# Shaping a minibinder for a YgjP-like metallopeptidase domain

The starting design is a 63-residue minibinder that rests two helices and their connecting loop against its target, a YgjP-like metallopeptidase domain-containing protein from Synechococcales.

Target sequence: MGCRYLLKIQEEHKLRMCFLGGCFYATIRPSEQGEQRQARIQQYLHSWYRSRALERLQQKAHRYAQQIGVSPAGVSVRNFKSRWGSCDKQGKLVFNWNIIKAPHAIADYVVVHELCHLIHPNHSRQFWQLVSRHDPAFADHRQWLKEQGAGLLL

Starting binder: NPTYTDEDLKQYLKDFKEEMKEIRELAKQDLTPEQREMVAAMALVPIGDAIEYIKKYKESKKQ

Modelled complex:
């Protein structure tokens, strides 16, 4: 299963962080109320999504980068409102962490798409030919995102 | 390339059930509307992982 993050409520003096196969815990004390409790829950949710997405998307980016024959300068994740990923001029890839809510094939498409920008910066015919070599079903995956993607953006 | 054993699948499904239980417990907390949406969507992640794992498990058994 890899890494998991677990929300746990504990007594004030019994806060702990433990690694169990790379897992982290975040705790909310019973005495936390109102805005403090909401802020801790929000922090936990953002950390959960960020960590789960980074782990998954780094692994996918590594695998596809080897297959395509490129080397990204870095991989990070953000909570974008309107796009699934980007590739800057330095070759740094940034992915929308919400893509991990989609089927793996859809996340694979987004990773392939951004990696192909390391070779073809524009959406030229050559760019789409490269994408097609590494994701032959890319047209279906693009359509899925058009139809279902808005539901992933919260 | 890793081979998926039947014991690997059994352990995976146990871990999956536990993660789904944890998400359900989080959903019972006093959440804002935005947080309720985030928690509801959390389940999509382990479900998608399980679908992918089962596909790979089945492919490993066809050889």
């Amino acid at each position: 299963m890899g890494c998991r993050y677990l929300l746990k409520i504990q007594e004030e003096h019994k806060l702990r962080m433990c690694f169990l196969g790379g897992c982290f815990y975040a705790t909310i004390r019973p005495s936390e109320q109102g805005e403090q409790r909401q802020a801790r829950i929000q922090q936990y949710l953002h950390s959960w999504y960020r960590s789960r997405a980074l782990e998954r998307l780094q692994q996918k980016a590594h695998r596809y980068a080897q297959q395509i024959g490129v080397s990204p300068a870095g991989v990070s994740v953000r909570n974008f409102k309107s796009r699934w990923g980007s590739c800057d001029k330095q070759g740094k890839l940034v992915f929308n962490w919400n893509i991990i809510k989609a089927p793996h094939a859809i996340a694979d498409y987004v990773v392939v798409h951004e990696l192909c920008h390391l070779i073809h910066p524009n959406h030229s015919r050559q760019f789409w030919q490269l994408v097609s070599r590494h994701d032959p079903a890319f047209a279906d995956h693009r359509q899925w995102l058009k139809e279902q993607g808005a539901g992933l953006l919260l | 390339n890793p081979t998926y054993t039947d014991e690997d699948l059994k352990q995976y499904l146990k871990d999956f059930k536990e993660e789904m239980k944890e998400i359900r417990e989080l959903a019972k907390q006093d959440l804002t509307p935005e947080q309720r949406e985030m928690v509801a969507a959390m389940a999509l992640v382990p479900i998608g992982d399980a679908i992918e794992y089962i596909k790979k498990y089945k492919e490993s058994k066809k050889q």

All structures and binding effects here are computed rather than measured, and they may be mistaken.

The binder's second helix lays M38, M42 and V45 along a largely hydrophobic target surface that includes L45, W48, Y49 and I100. Binder E19 and D49 form salt bridges with target R52, and D49 also pairs with target R56. The connecting loop meets target R37, Q38 and I41.

Each design makes substitutions in the baseline, the best binder so far.

## 1. E37H+V39F

Is E37H+V39F expected to enhance or reduce affinity?

Result: It is expected to reduce it greatly, so the starting design remains the baseline.

In the second helix, binder H37 settles against target L154, which the glutamate only grazes. Binder F39, however, loses valine's contact with target L45, and binder L44 and V45 leave target K101. Phenylalanine may be too bulky here, although its effect cannot be separated from the histidine's.

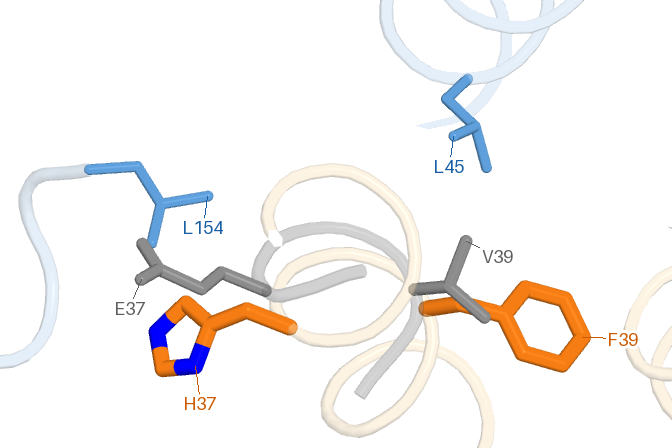
E37H+V39F near target L45 and L154, with old side chains gray, new ones orange and target residues blue. The close-ups each come from a single predicted structure, whose polar contacts are dashed; the text counts only contacts that most of the models share.

## 2. P2V+Q35N

How should P2V+Q35N rank against the baseline in predicted binding?

Result: Above it. Both substitutions carry forward into a new baseline.

Binder position 2 makes no lasting target contact in either form. Early in the second helix, binder N35 keeps glutamine's hydrogen bonds to target Q38 and its packing against I41 and L45, while the bond to target Q42 becomes a packing contact. Binder T32 and V45 gain backbone hydrogen bonds to target Q38 and R56, respectively. The shorter amide may let the helix settle closer, but neither substitution is tested alone.

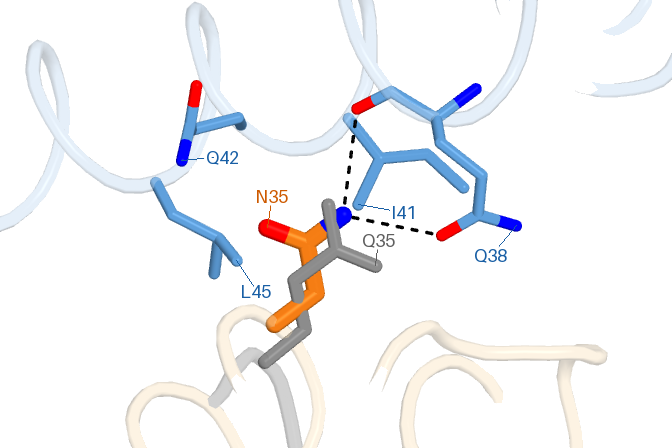
Q35N among target Q38, I41, Q42 and L45.

## 3. E22I+E52A

Would the binder be predicted to bind better or worse after E22I+E52A?

Result: Much worse, and the baseline stands.

In the baseline, binder E22 in the first helix touches target L7, and binder E52 in the second touches target H104. The variant cannot be placed reliably, so its contacts are unknown. Removing two acids might weaken attraction to this arginine-rich site.

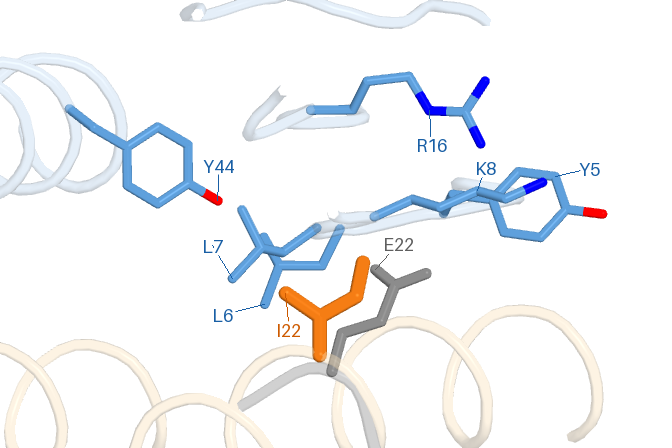
E22I overlaid on the baseline pose, near target L6, L7 and Y44.

## 4. M42V+V45Y

Does M42V+V45Y show enhanced predicted affinity over the baseline?

Result: No, it is sharply diminished, and neither substitution is kept.

Both positions lie in the middle of the interface. Binder M42 lies against target L45, W48 and Y49, and binder V45 against target W48, I100 and K101. No dependable pose emerges for the variant. Valine plausibly lacks methionine's reach, while tyrosine may crowd a space suited to something smaller.

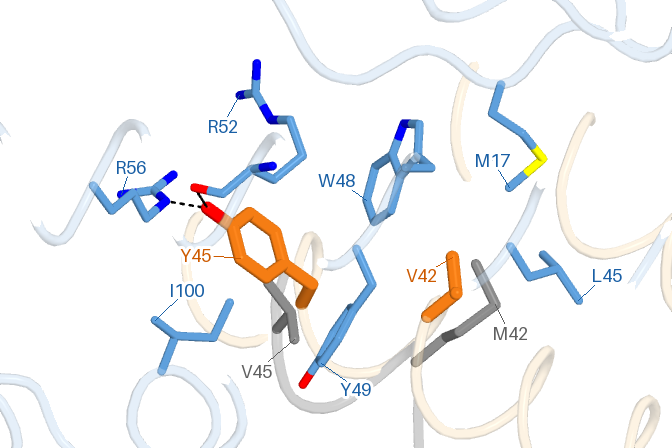
M42V+V45Y with target L45, W48, Y49, R52 and I100.

## 5. E19V+D30N

Which tag fits the predicted binding of E19V+D30N: better, worse or tie?

Result: Worse, by a wide margin. The baseline is unchanged.

Binder V19, in the first helix, cannot form glutamate's salt bridge with target R52 and instead touches target W48 in a different pose. In the loop, binder N30 lacks the backbone hydrogen bond that aspartate makes to target Q38. The lost polar contacts may help set the binder's orientation.

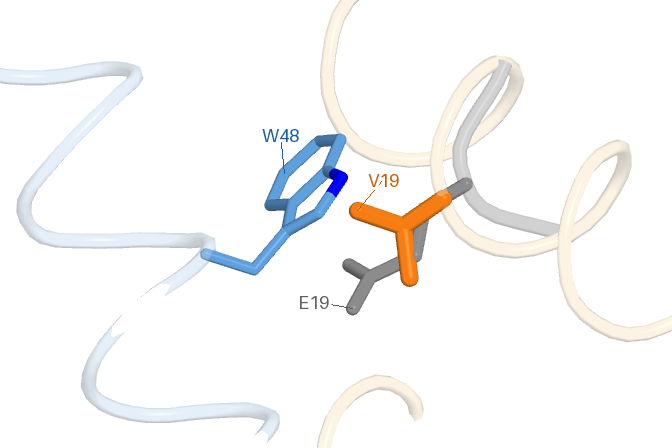
E19V beside target W48, with the old binder overlaid on the new pose.

## 6. M42W+V45Y

Is M42W+V45Y expected to raise or lower affinity?

Result: It is expected to lower it substantially, so the baseline stays.

Large aromatic rings replace the binder's methionine and valine around target W48, and the resulting complex is too uncertain to read. Aromatics can bury much surface, but rigid rings need room. That room may be missing at one or both positions.

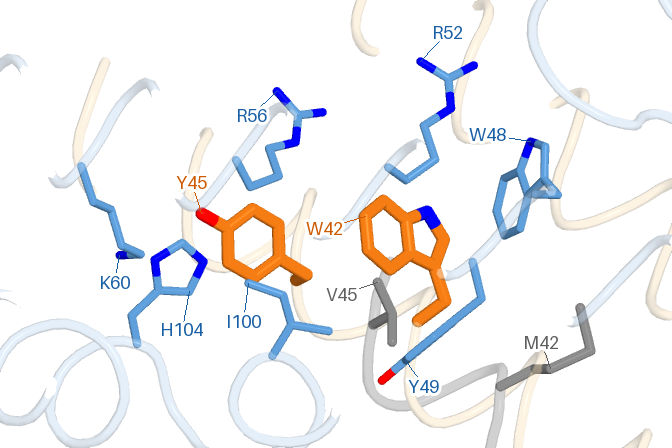
M42W+V45Y with target W48, Y49, R52, R56 and I100.

## 7. M38H+E52H

Where should M38H+E52H rank against the baseline in modelled binding?

Result: Far below it, and both substitutions are dropped.

In the baseline's second helix, M38 spans target L45, H46 and Y49, while E52 meets target H104. The variant has no trustworthy placement. Histidine is more polar and less flexible than methionine, and it lacks glutamate's negative charge, so either change could contribute.

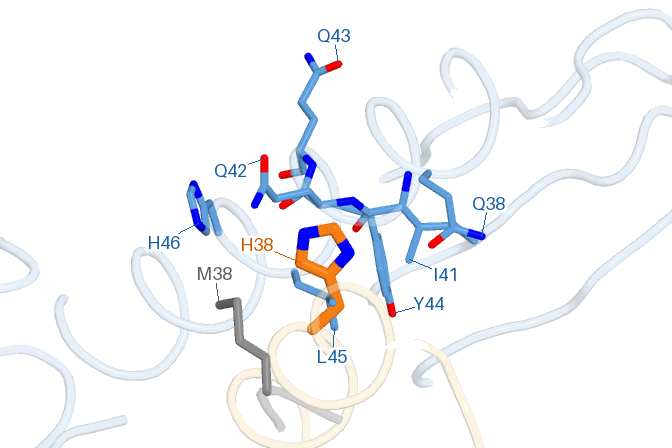
M38H overlaid on the baseline pose, near target Q42, L45 and H46.

## 8. E22L+N35H

Would predicted binding be better or worse after E22L+N35H?

Result: Worse, so the baseline holds.

Binder L22 reaches target L6 as well as L7. Binder H35 hydrogen-bonds to target Q38 and Q42 but loses asparagine's bond to the Q38 backbone. Binder T32 also loses its backbone bond to target Q38, and binder M38 and M42 lose contact with target H46 and L45, respectively. The larger ring may nudge the helix out of place, outweighing any benefit from leucine.

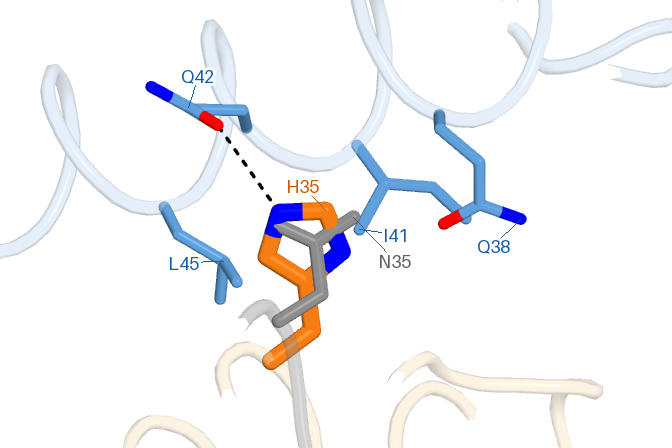
N35H among target Q38, I41, Q42 and L45.

## 9. D30Q+V45F

Does D30Q+V45F improve on the baseline's computed affinity?

Result: No, it falls far short and is set aside.

Binder Q30 replaces a backbone hydrogen bond to target Q38 with a side-chain one and touches target I41. Binder F45 keeps target W48 and I100, adds packing against Y49, R52 and R56, and leaves K101.

The pose shifts, bringing the first helix against target M17 and L20. This costs the salt bridge from binder E19 to target R52, along with the contacts of binder L31 and A41. The larger side chains seem to gain local contacts by displacing the rest of the binder.

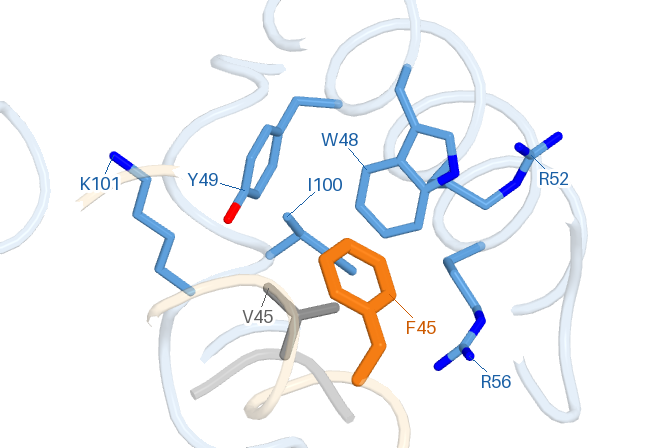
V45F with target W48, Y49, R52, R56, I100 and K101.

## 10. N35G+E37F

Is the prediction for N35G+E37F best tagged better, worse or tie?

Result: Worse, and greatly so. The baseline remains.

Glycine removes the binder amide that bonds to target Q38, and it also tends to destabilize helices. Phenylalanine adds a hydrophobic ring where binder E37 only brushes target L154. Either could hurt, but there is no reliable pose to show how.

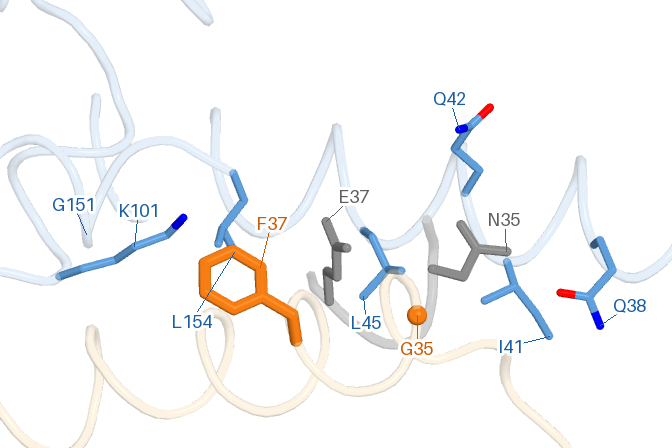
N35G+E37F overlaid on the baseline pose, with target Q38, I41, L45 and L154.

## 11. N35G+D49N

Should N35G+D49N be expected to enhance or reduce affinity?

Result: A large reduction is expected, and the design is discarded.

Binder position 35 again loses its side chain. Further along the helix, binder N49 resembles aspartate in shape but lacks the charge for salt bridges with target R52 and R56. That loss is plausibly costly, though the pose is uncertain and the glycine could account for the result alone.

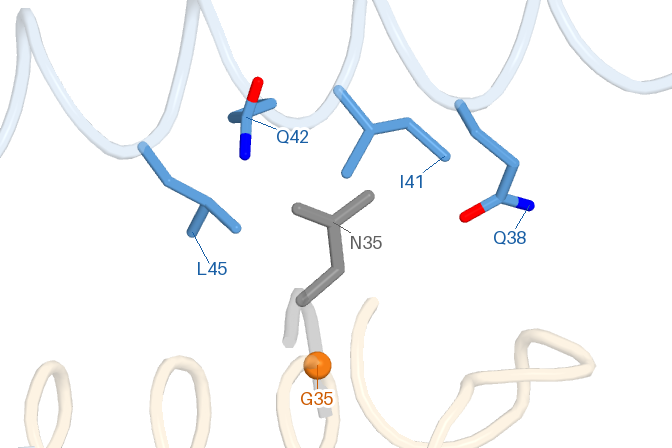
N35G overlaid on the baseline pose, among target Q38, I41, Q42 and L45.

## 12. L26I+E52A

How does L26I+E52A rank against the baseline in computed binding?

Result: Far below, leaving the baseline in place.

Binder L26, in the first helix, normally rests on target Y44. Isoleucine branches nearer the backbone and may fit less well, although the variant yields no credible pose to inspect. E52A, which shortens the side chain facing target H104, is shared with design 3. That makes it a suspect without isolating it.

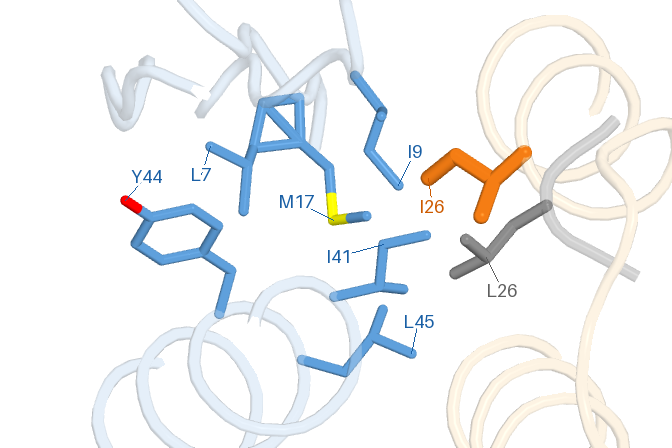
L26I with target L7, I41, Y44 and L45.

## 13. D30L+M42Y

Would the binder be expected to bind better or worse after D30L+M42Y?

Result: Far worse, so neither substitution carries forward.

Leucine replaces the binder's loop aspartate, whose backbone bonds to target Q38. Tyrosine replaces the methionine lying across target L45, W48 and Y49. The new contacts cannot be assigned with confidence. Together with the valine and tryptophan designs, this hints that position 42 needs a long, flexible side chain.

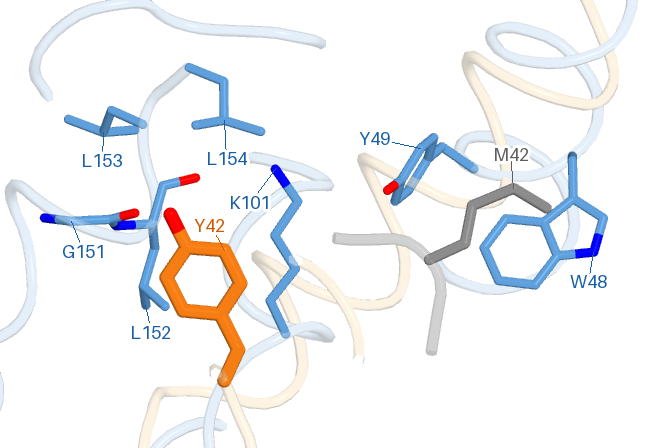
M42Y overlaid on the baseline pose, near target W48, Y49 and K101.

## 14. N1Q+P46V

Does N1Q+P46V show enhanced modelled affinity over the baseline?

Result: Yes, enhanced. It becomes the baseline, retaining P2V+Q35N.

Binder position 1 has no persistent target contact before or after. Binder P46 only skims target W48 and R52, whereas V46 packs against W48, and binder E19 gains a hydrogen bond to that same tryptophan. In exchange, binder L44 leaves target K101, and binder V45 loses its backbone bond to target R56.

Replacing proline also restores a backbone NH within the second helix. Better packing and a more regular helix are plausible explanations, though P46V is not tested separately.

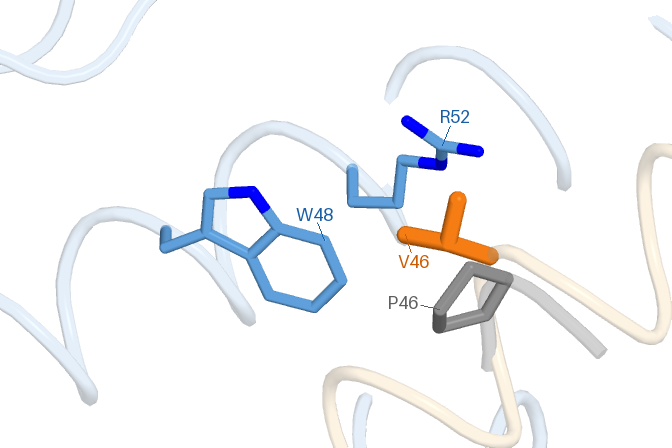
P46V beside target W48 and R52.

## 15. T32S+E34K

Better, worse or tie: which describes the predicted binding of T32S+E34K?

Result: Worse, by a long way. Design 14 stays the baseline.

The binder adopts another pose, in which its loop residue S32 loses threonine's packing and backbone hydrogen bond with target Q38. Binder E34 has no regular partner, but K34 lies near target R40. Charge repulsion, a looser loop or both may be responsible.

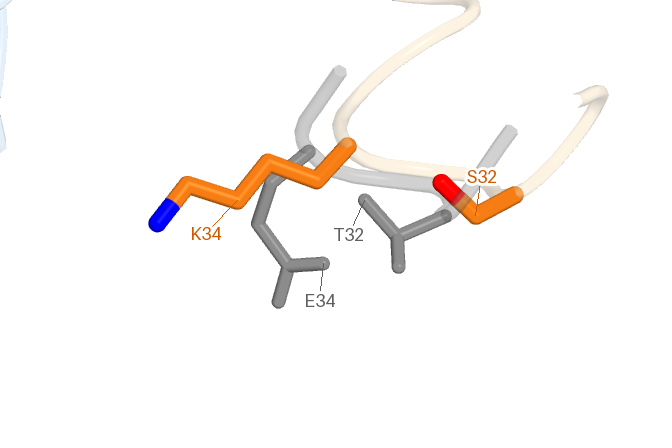
T32S+E34K with the old binder overlaid on the new pose and no target residue near enough to draw.

## 16. G48M+K56R

Is G48M+K56R expected to strengthen or weaken binding?

Result: It is expected to weaken it severely, and the baseline is retained.

In the second helix, binder G48 grazes target H104, and binder K56 sits near the like-charged target R63. The variant binds in a different pose, where its M48 finds no stable partner and its R56 only skims target K101, G151 and L152. These contacts do not explain why the binder moves.

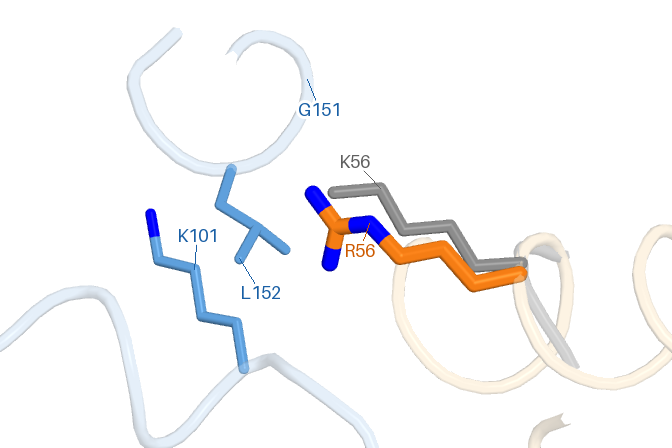
K56R near target K101, G151 and L152, with the old binder overlaid on the new pose.

## 17. E19I+E52T

How should E19I+E52T be ranked against the baseline in predicted binding?

Result: Below it, so the baseline stands.

Binder E19 touches target F19, hydrogen-bonds to W48 and pairs with R52. In the variant's changed pose, binder I19 simply packs against target W48 and Y49, while binder T52 loses glutamate's contact with target H104. As with valine in design 5, hydrophobic packing appears a poor replacement for the polar contacts at position 19.

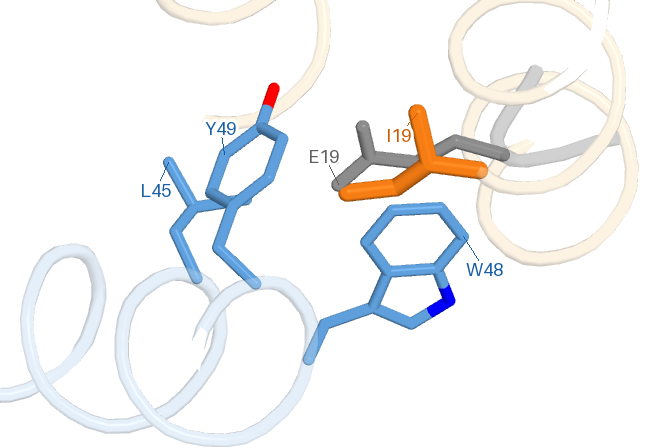
E19I near target L45, W48 and Y49, with the old binder overlaid on the new pose.

## What the predictions favor

The best design overall is design 14, carrying N1Q+P2V+Q35N+P46V. It is predicted to bind far better than the starting design, and its interface is modelled with confidence.

Final binder: QVTYTDEDLKQYLKDFKEEMKEIRELAKQDLTPENREMVAAMALVVIGDAIEYIKKYKESKKQ

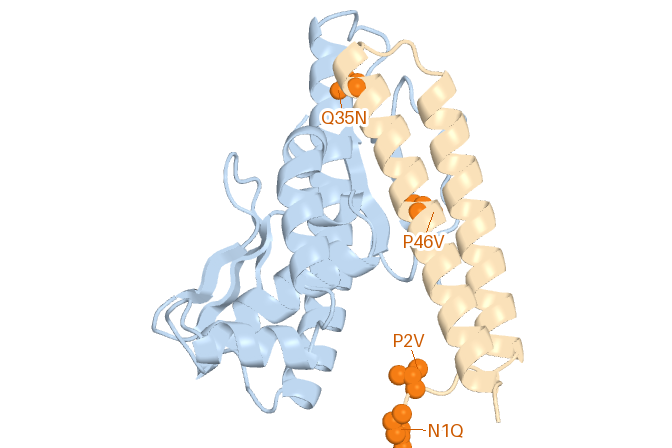
The final complex, with the target pale blue, the binder pale orange and the side chains changed by N1Q+P2V+Q35N+P46V as orange spheres.

Because every design changes two residues, preferences at single positions are inferences. The predictions favor a closely fitted hydrophobic center, with flexible methionines at binder positions 38 and 42 and compact valines at 39, 45 and 46. Together these cover target L45, W48, Y49 and I100.

Around that center, they favor acids at binder positions 19 and 49 facing target R52, with the latter also reaching R56. They also favor glutamate at 52 beside target H104 and leucine at 26 on target Y44. Target Q38 appears best served by a short amide at binder position 35 and by backbone hydrogen bonds from binder D30 and T32.

The changes to avoid, on these predictions, are large aromatics at binder positions 39, 42 and 45, loss of the interface acids, glycine or histidine at 35, and a positive charge near target R40.